Designing a minibinder against peptidase inhibitor I9

A phenylalanine on a beta strand, with both hydrophobic and charged side chains around it, is the landmark of this site on peptidase inhibitor I9 from Candidatus Methanoperedens nitroreducens.

The target sequence, possibly one domain of the protein: MSKITEELSKKIEEAERIDPNQKIPVIVTFDPDLDISAIERAGLHIRNKFPEINAVSGTVTASAAKRISEIKGVKIIEYDSRVYAL

The starting binder, 92 residues long: NKKEKKSKKISKKIFKEFKKFVKKNEKKVKKELKKLKKSSTRTSYLVTLSKNFGGEFTNILTKSKKLNPDFQSDLLSVFVSYLKKAFGLFSQ

Structure prediction before any mutation:
Amino acid sequence: MSKITEELSKKIEEAERIDPNQKIPVIVTFDPDLDISAIERAGLHIRNKFPEINAVSGTVTASAAKRISEIKGVKIIEYDSRVYAL
Amino acid sequence: NKKEKKSKKISKKIFKEFKKFVKKNEKKVKKELKKLKKSSTRTSYLVTLSKNFGGEFTNILTKSKKLNPDFQSDLLSVFVSYLKKAFGLFSQ
């Protein structure tokens, strides 16, 4: 099973074809003992941290998304589509 | 900075309430969310919970409206990710 969700995979493929430097909004979920700095060093530009559930939001290039997915302790990387308040 | 620190405090409290809500209602939450299609939006998850749990859930959502809209969107997205992981709802 891929750590990169289907929607994000499509965004990565589009970015690689059109503009490899394009920043893609993502949510990264990880194991409790993984240091966020490892994810940041792999190319995540952090927007918001959610330590209560071991998640972080930010932006990545297509290549950074792939690098982050290979980090032991990263569980899932998703496309950060907008959620509207009800 | 002060604004960011305040948002983190509010977010932390909201997630504590979300976790308590999910733990208290685990079986019904799982049952109702499993009815959603794999293609369902994150907002659909929140609508489903609002419809089935009323004020018990929506009162928590109301507290999140005090946050910056972009931060609120991330917080709610992360909550849906939490639900999907807790109940094995990510696509295979």
């Amino acid at each position: 099973m891929s750590k990169i969700t289907e929607e994000l995979s499509k965004k990565i493929e589009e970015a690689e074809r059109i503009d490899p430097n394009q920043k893609i909004p993502v949510i990264v979920t990880f194991d409790p003992d993984l240091d966020i700095s490892a994810i940041e060093r792999a190319g995540l530009h952090i927007r918001n941290k959610f330590p209560e559930i071991n998640a972080v939001s930010g932006t990545v290039t297509a290549s950074a998304a792939k690098r982050i997915s290979e980090i032991k302790g990263v569980k899932i990387i998703e496309y950060d589509s907008r959620v509207y308040a009800l | 900075n002060k604004k960011e620190k305040k948002s983190k405090k509010i977010s932390k409290k909201i997630f504590k309430e979300f976790k308590k809500f999910v733990k208290k209602n685990e079986k019904k939450v799982k049952k109702e969310l499993k009815k959603l299609k794999k293609s369902s939006t994150r907002t659909s998850y929140l609508v489903t919970l609002s419809k089935n749990f009323g004020g018990e859930f929506t009162n928590i959502l109301t507290k999140s409206k005090k946050l910056n809209p972009d931060f609120q969107s991330d917080l709610l997205s992360v909550f849906v990710s939490y639900l999907k992981k807790a109940f094995g709802l990510f696509s295979q």

The structures and binding outcomes here are all predictions, with no experimental measurement behind them.

That phenylalanine is the target's Phe50. The binder's fourth helix lies across it, while the other three helices reach toward target Glu52, Glu78 and Leu86. Each trial alters the running best, initially the starting design, and is compared with it.

1. Binder Ser77 changes to Thr and Gln92 to Leu. Ser77, in helix 4, grazes target Ile27, Asp80, Ser81 and Val83; terminal Gln92 rests on target Met1. Under these substitutions, predicted affinity drops sharply. No reliable bound arrangement emerges, so the contacts cannot tell us which change is responsible.

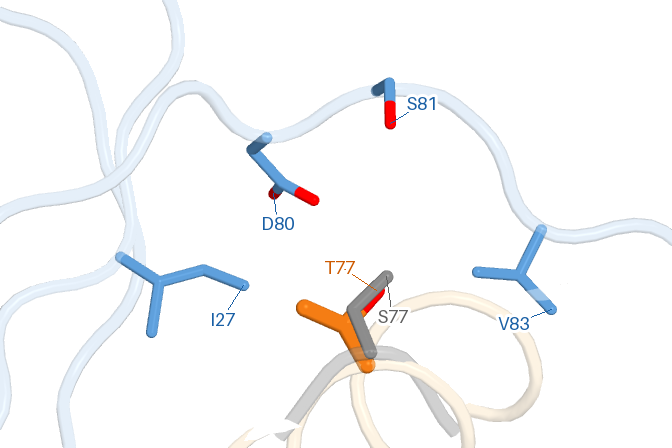
Ser77 to Thr, overlaid on the earlier pose, with the old side chain gray, the new one orange, and target Ile27, Asp80, Ser81 and Val83 blue. These views use one predicted model apiece and draw its polar contacts as dashes; the discussion ignores those that don't recur across predictions.

2. Binder Leu61 changes to Ile and Gln92 to Met. Leu61, in helix 3, brushes target Leu86, and Gln92 lies against target Met1. Modeling suggests that the pair greatly loosens binding. Again the binder's placement is uncertain. Both trials so far replace Gln92, but neither isolates it.

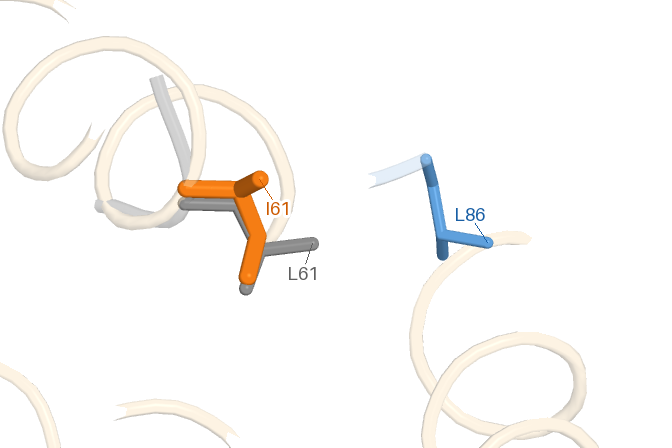
Leu61 to Ile, overlaid on the earlier pose beside target Leu86.

3. Binder Lys12 changes to Asn and Gln72 to Trp. Lys12, in helix 1, leans on target Glu52; Gln72, in helix 4, only just reaches target Ala85. Judged against the running best, the pair confers much weaker predicted binding. With no dependable pose, we cannot separate the lost positive charge from the added bulk.

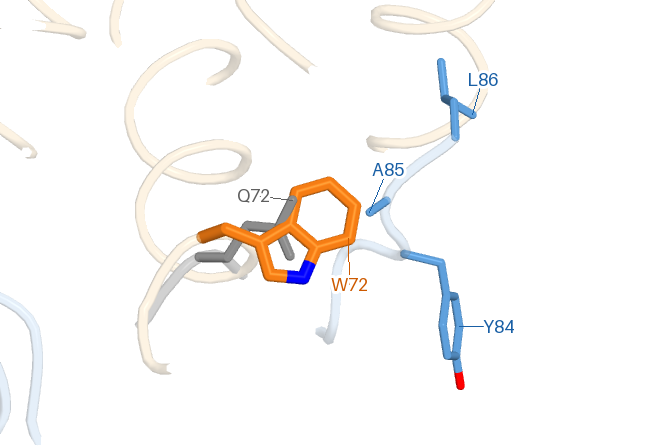
Gln72 to Trp, overlaid on the earlier pose near target Tyr84, Ala85 and Leu86.

4. Binder Lys85, which skims target Thr29 from helix 4, changes to Gln. Bearing this substitution, the binder is predicted to bind far more strongly. Gln85 settles against Thr29 and hydrogen-bonds to it. A neutral amide, able to donate and accept hydrogen bonds, probably suits threonine's hydroxyl better than a long, charged lysine does. This variant becomes the running best.

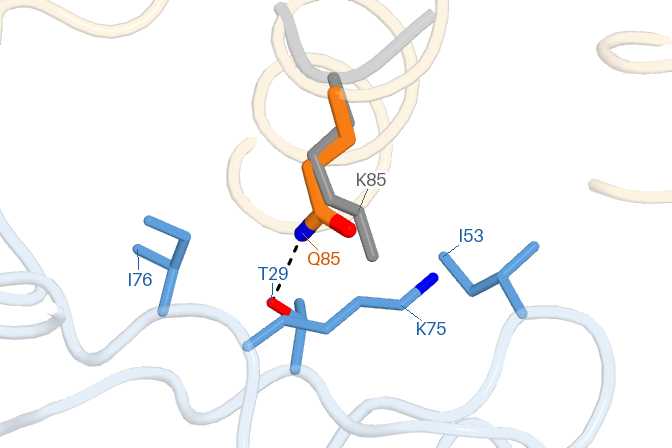
Lys85 to Gln, with target Thr29, Ile53, Lys75 and Ile76.

5. Binder Phe15 changes to Met and Phe90 to Tyr. Phe15, in helix 1, contacts target Phe50, Glu52 and Ile53; Phe90, in the terminal loop, contacts target Thr5, Ile76 and Glu78. In this mutant, predicted binding is enhanced. Met15 gives up Phe50, while Tyr90 keeps the ring's contacts and adds a hydrogen bond to Glu78. Elsewhere, binder Leu46 meets target Leu86 and binder Leu76 leaves target Ala85. The new hydroxyl may help, but neither substitution is tested alone. Both are carried forward with Gln85.

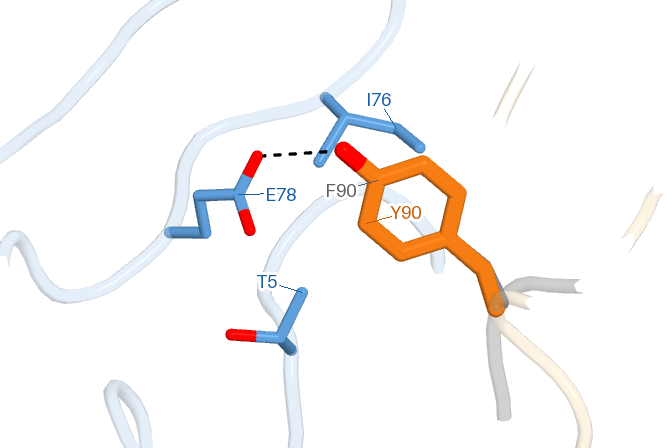
Phe90 to Tyr, with target Thr5, Ile76 and Glu78.

6. Binder Leu46 changes to Ser and Phe71 to Tyr. Leu46, in helix 2, touches target Leu86; Phe71, in helix 4, covers target Asn48 and Phe50. Here's the takeaway: predicted binding deteriorates badly. Tyr71 keeps the same partners, but Ser46 leaves Leu86 and merely grazes target Val83, and neighboring contacts rearrange. Lost hydrophobic packing or a poorly accommodated tyrosine hydroxyl could be the cost.

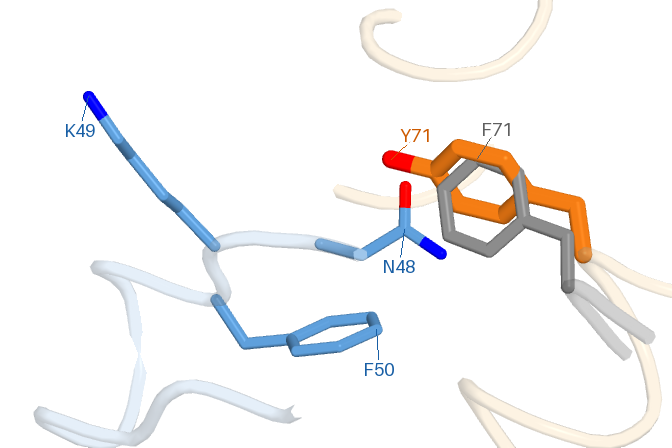
Phe71 to Tyr, with target Asn48, Lys49 and Phe50.

7. Binder Lys38 changes to Arg and Asp74 to Thr. Lys38, in a loop, has no lasting target contact. Asp74, in helix 4, forms a salt bridge with target Arg47, hydrogen-bonds to Asn48 and Ser57, and touches Phe50, though it sits near the target's similarly charged Asp80. Under these substitutions, computed affinity falls steeply. Thr74 keeps Phe50 and hydrogen-bonds to Asp80, but loses the original polar network. That network probably outweighs any relief from charge repulsion, although Arg38 may also contribute.

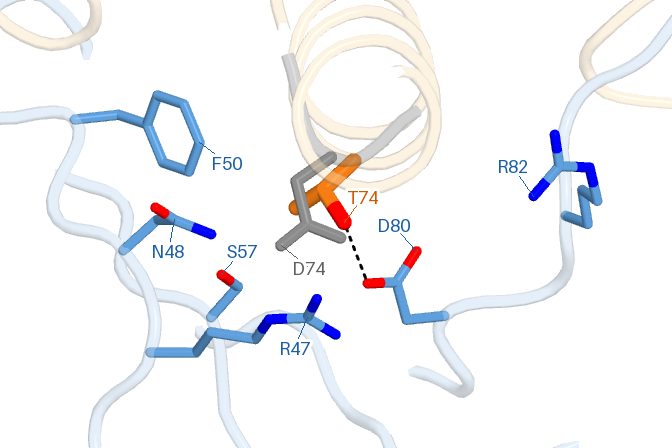
Asp74 to Thr, with target Arg47, Asn48, Phe50, Ser57, Asp80 and Arg82.

8. Binder Arg42, in helix 2, changes to Thr. The arginine forms a salt bridge with target Glu78, hydrogen-bonds to the target's Tyr79 backbone and Ser81, and lies against Val83. The modeled complex suggests that this substitution loosens binding considerably. Thr42 retains Ser81 and Val83 but appears too short to reach Glu78 or Tyr79. Those losses probably matter when nothing else in the binder changes.

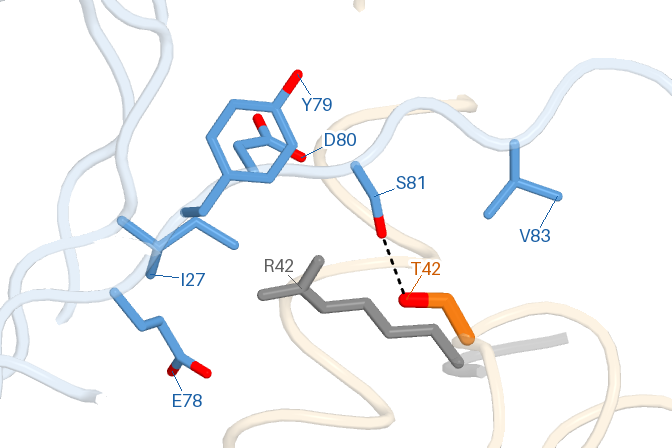
Arg42 to Thr, with target residues including Glu78, Tyr79, Ser81 and Val83.

9. Binder Arg42 changes to Thr, now together with Ser77 to Asn. In the running best, Arg42 holds the contacts just described and Ser77 hydrogen-bonds to target Asp80. Judged against that design, the pair confers essentially no change in predicted binding. Thr42 touches only target Val83. Asn77 keeps the Asp80 bond, adds another to the target's Ser81 backbone and contacts Ile27, while binder Gln85 reaches target Ile76. These gains plausibly offset the missing arginine. The pair is not carried forward.

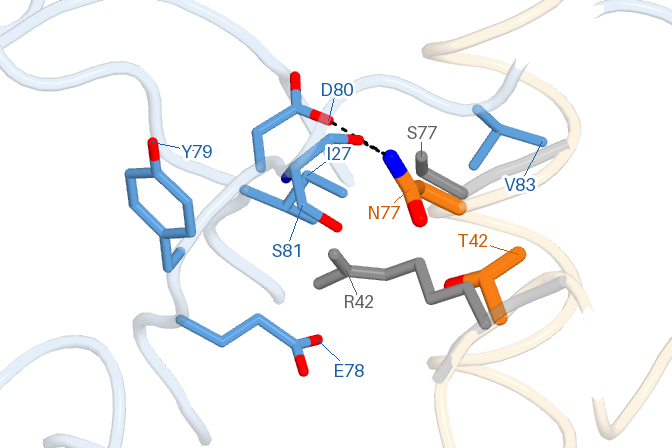
Arg42 to Thr and Ser77 to Asn, with target Ile27, Glu78, Tyr79, Asp80, Ser81 and Val83.

10. Binder Ser77, hydrogen-bonded to target Asp80, changes to Asn on its own. Bearing this substitution, the binder is expected to bind less strongly. Asn77 bonds to Asp80 and the target's Ser81 backbone and touches Ile27 and Val83, but binder Arg42 loses its hydrogen bonds to target Tyr79 and Ser81. Asn77 and Arg42 seem to compete for the same stretch of target, which would explain why asparagine helps beside Thr42 yet hurts here. Substitutions need not add up.

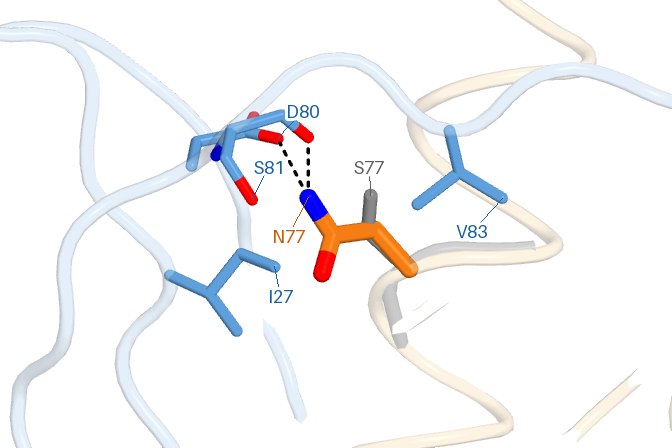
Ser77 to Asn, with target Ile27, Asp80, Ser81 and Val83.

11. Binder Leu46, which rests on target Leu86, changes to Phe. In this mutant, predicted binding is greatly diminished. Phe46 keeps Leu86 and also reaches target Val83, so the contacts do not explain the loss. The rigid ring may fit this space less comfortably than leucine.

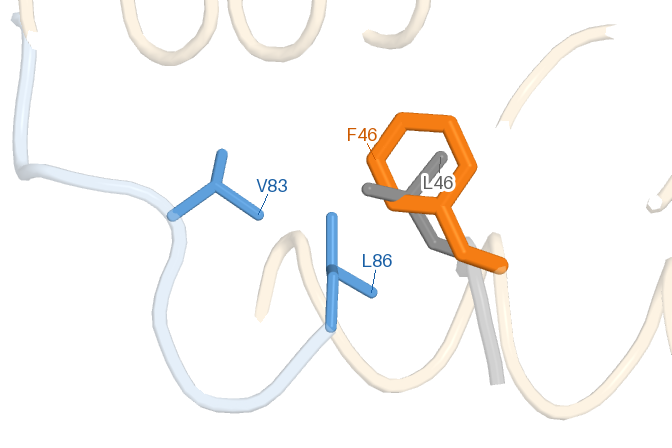
Leu46 to Phe, with target Val83 and Leu86.

12. Binder Asp74, the polar partner of target Arg47, Asn48 and Ser57, changes to Ala. The takeaway is that computed binding deteriorates severely. No trustworthy pose remains. A methyl group offers neither a salt bridge nor hydrogen bonds, and this single substitution supports the inference from trial 7 that the carboxylate anchors the interface.

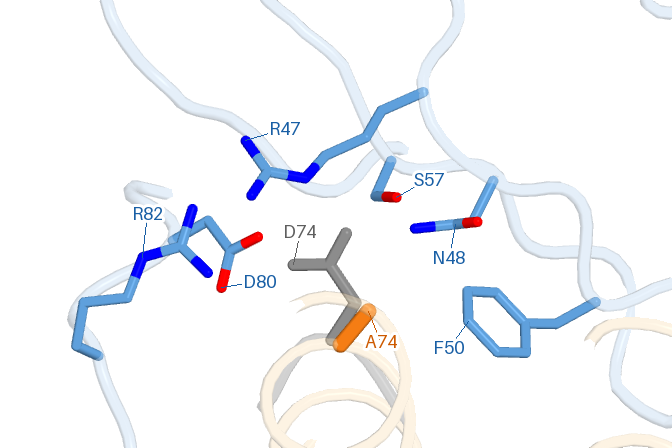
Asp74 to Ala, overlaid on the earlier pose among target Arg47, Asn48, Phe50, Ser57, Asp80 and Arg82.

13. Binder Lys65 changes to Glu and Phe71 to Gln. Lys65, in helix 3, hydrogen-bonds to the backbone of target Leu86; Phe71 lies over target Asn48 and Phe50. Under this pair, predicted affinity goes far down. Neither new side chain holds on to the target, and binder Asp74 loses its packing against target Phe50 and Ser57. Both the charge reversal and the missing aromatic ring are plausible causes.

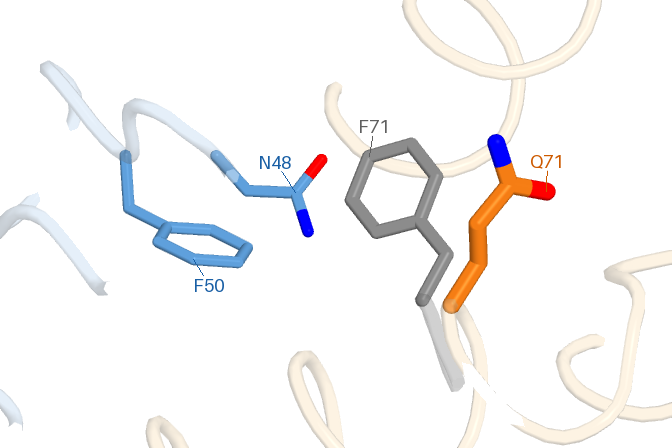
Phe71 to Gln, with target Asn48 and Phe50.

14. Binder Leu61 changes to Trp and Val78 to Asp. Leu61 sits against target Leu86; Val78, in helix 4, nestles among target Ile27, Phe50, Ile53 and Ala55. Modeling suggests that the pair loosens binding drastically. The binder cannot be placed with confidence. Burying a charge in a hydrophobic patch is probably costly, though the bulky tryptophan may also interfere.

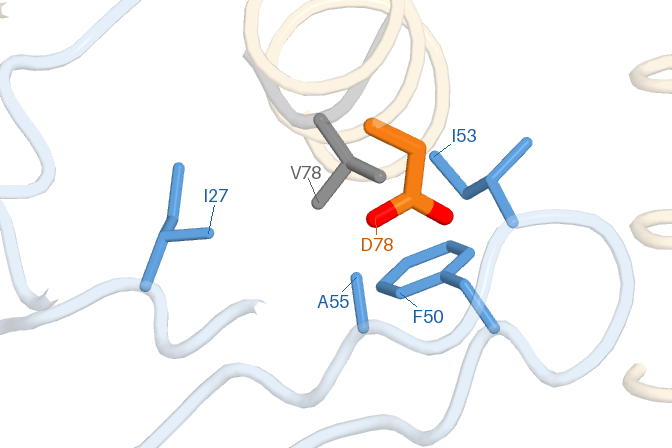
Val78 to Asp, overlaid on the earlier pose among target Ile27, Phe50, Ile53 and Ala55.

15. Binder Lys65, bonded to the backbone of target Leu86, changes to Pro. Judged against the running best, this substitution confers much poorer predicted binding. Pro65 makes no persistent target contact. Proline cannot donate the lost hydrogen bond and may also distort helix 3, so either effect could account for the result.

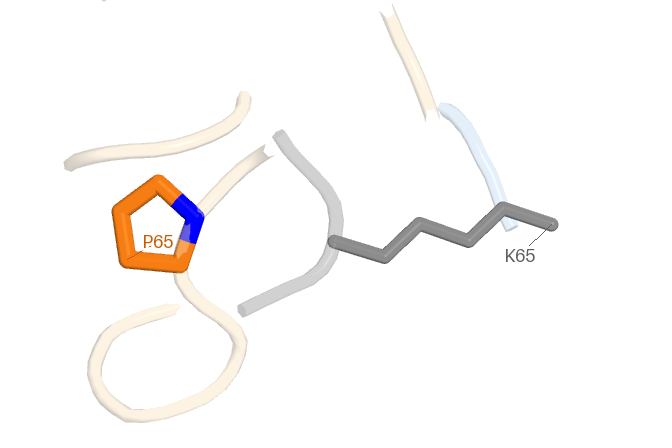
Lys65 to Pro, with the old binder overlaid on the new pose and no target residue near enough to draw.

16. Binder Lys12 changes to Arg and Leu75 to Met. Lys12 touches target Glu52, and Leu75, in helix 4, touches target Phe50. Bearing both substitutions, the binder is predicted to bind less strongly. Both contacts survive, and Arg12 even adds a salt bridge to Glu52. The contacts leave the decline unexplained; an extra salt bridge does not guarantee a better design.

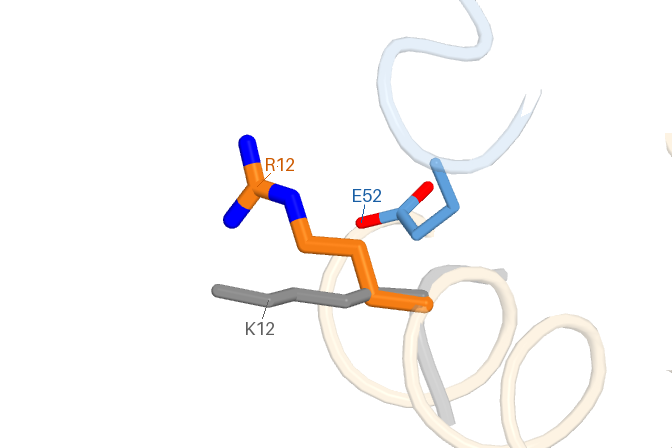
Lys12 to Arg, with target Glu52.

17. Binder Lys38 changes to Arg and Leu75 to Phe. Lys38 has no regular target partner, while Leu75 abuts target Phe50. In this mutant, modeled binding is sharply diminished. The binder shifts, neither new residue engages the target steadily, and the salt bridge from binder Asp70 to target Arg82 disappears. The larger ring may not fit beside Phe50, although its effect is not separated from that of Arg38.

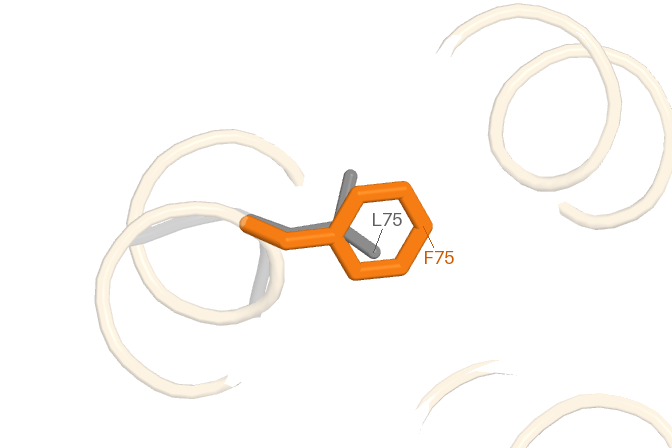
Leu75 to Phe, with the old binder overlaid on the new pose and no target residue near enough to draw.

18. Binder Val78, surrounded by target Ile27, Phe50, Ile53 and Ala55, changes to Ile. Here's the takeaway: predicted binding deteriorates greatly. Ile78 loses Ile27, binder Lys19 no longer rests on target Ile53, and binder Asp74 loses its packing against target Ser57. One extra carbon seems enough to unsettle the fit, suggesting that this patch selects for size as well as hydrophobicity.

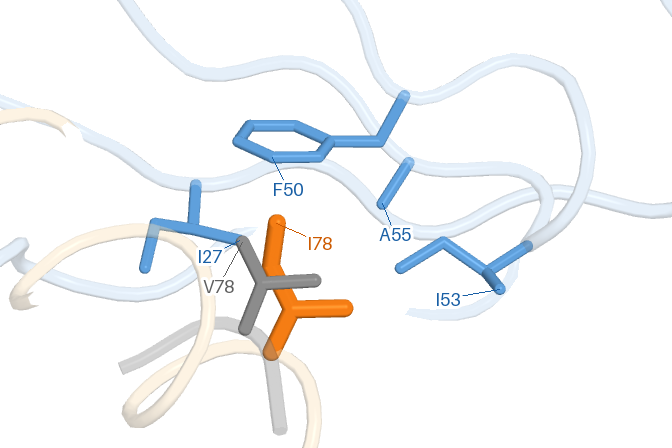
Val78 to Ile, with target Ile27, Phe50, Ile53 and Ala55.

19. Binder Lys12 changes to Ile and Leu61 to Met. The old residues contact target Glu52 and Leu86, respectively. Under these substitutions, expected affinity goes down. Both new residues keep those partners, but packing is redistributed: binder Met15 gains target Phe50, for example, while binder Val78 loses target Ala55 and binder Gln85 no longer nestles against target Thr29. This resettling, or the lost positive charge near Glu52, may explain the decline.

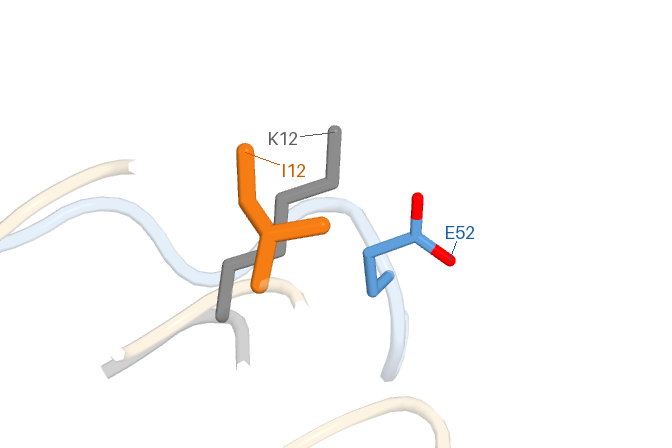
Lys12 to Ile, with target Glu52.

The best design overall comes from trial 5 and carries Lys85 to Gln, Phe15 to Met and Phe90 to Tyr. It is predicted to bind far better than the starting design, and its interface is modeled with confidence.

Its sequence: NKKEKKSKKISKKIMKEFKKFVKKNEKKVKKELKKLKKSSTRTSYLVTLSKNFGGEFTNILTKSKKLNPDFQSDLLSVFVSYLKQAFGLYSQ

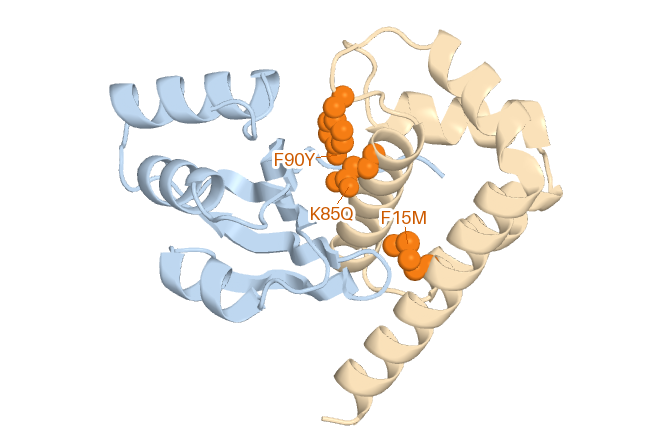
The whole final complex, with the target pale blue, the binder pale orange and the side chains that differ from the start as orange spheres.

What does this target want from a binder? The predictions favor a helix that combines close hydrophobic fit with a polar anchor. At binder position 78, they favor a compact valine among target Ile27, Phe50, Ile53 and Ala55. At position 74, they favor an aspartate for target Arg47, Asn48 and Ser57, despite the nearby Asp80. Binder Phe71 and Leu75 complete the packing around Phe50, though the evidence for each comes only from paired substitutions.

Around that core, the predictions favor binder Gln85 facing target Thr29, and binder Leu46 and Lys65 at target Leu86. Binder Met15 and Tyr90 are favored as a pair, supplying packing at target Ile53 and a hydrogen bond to target Glu78. Binder positions 42 and 77 are best chosen together: arginine with serine, or about equally, threonine with asparagine.

The predictions argue against removing the carboxylate at 74, enlarging the side chain at 46 or 78, placing proline at 65, and probably burying a charge at 78. They also caution against adding a contact at the expense of bonds that a neighboring side chain already makes.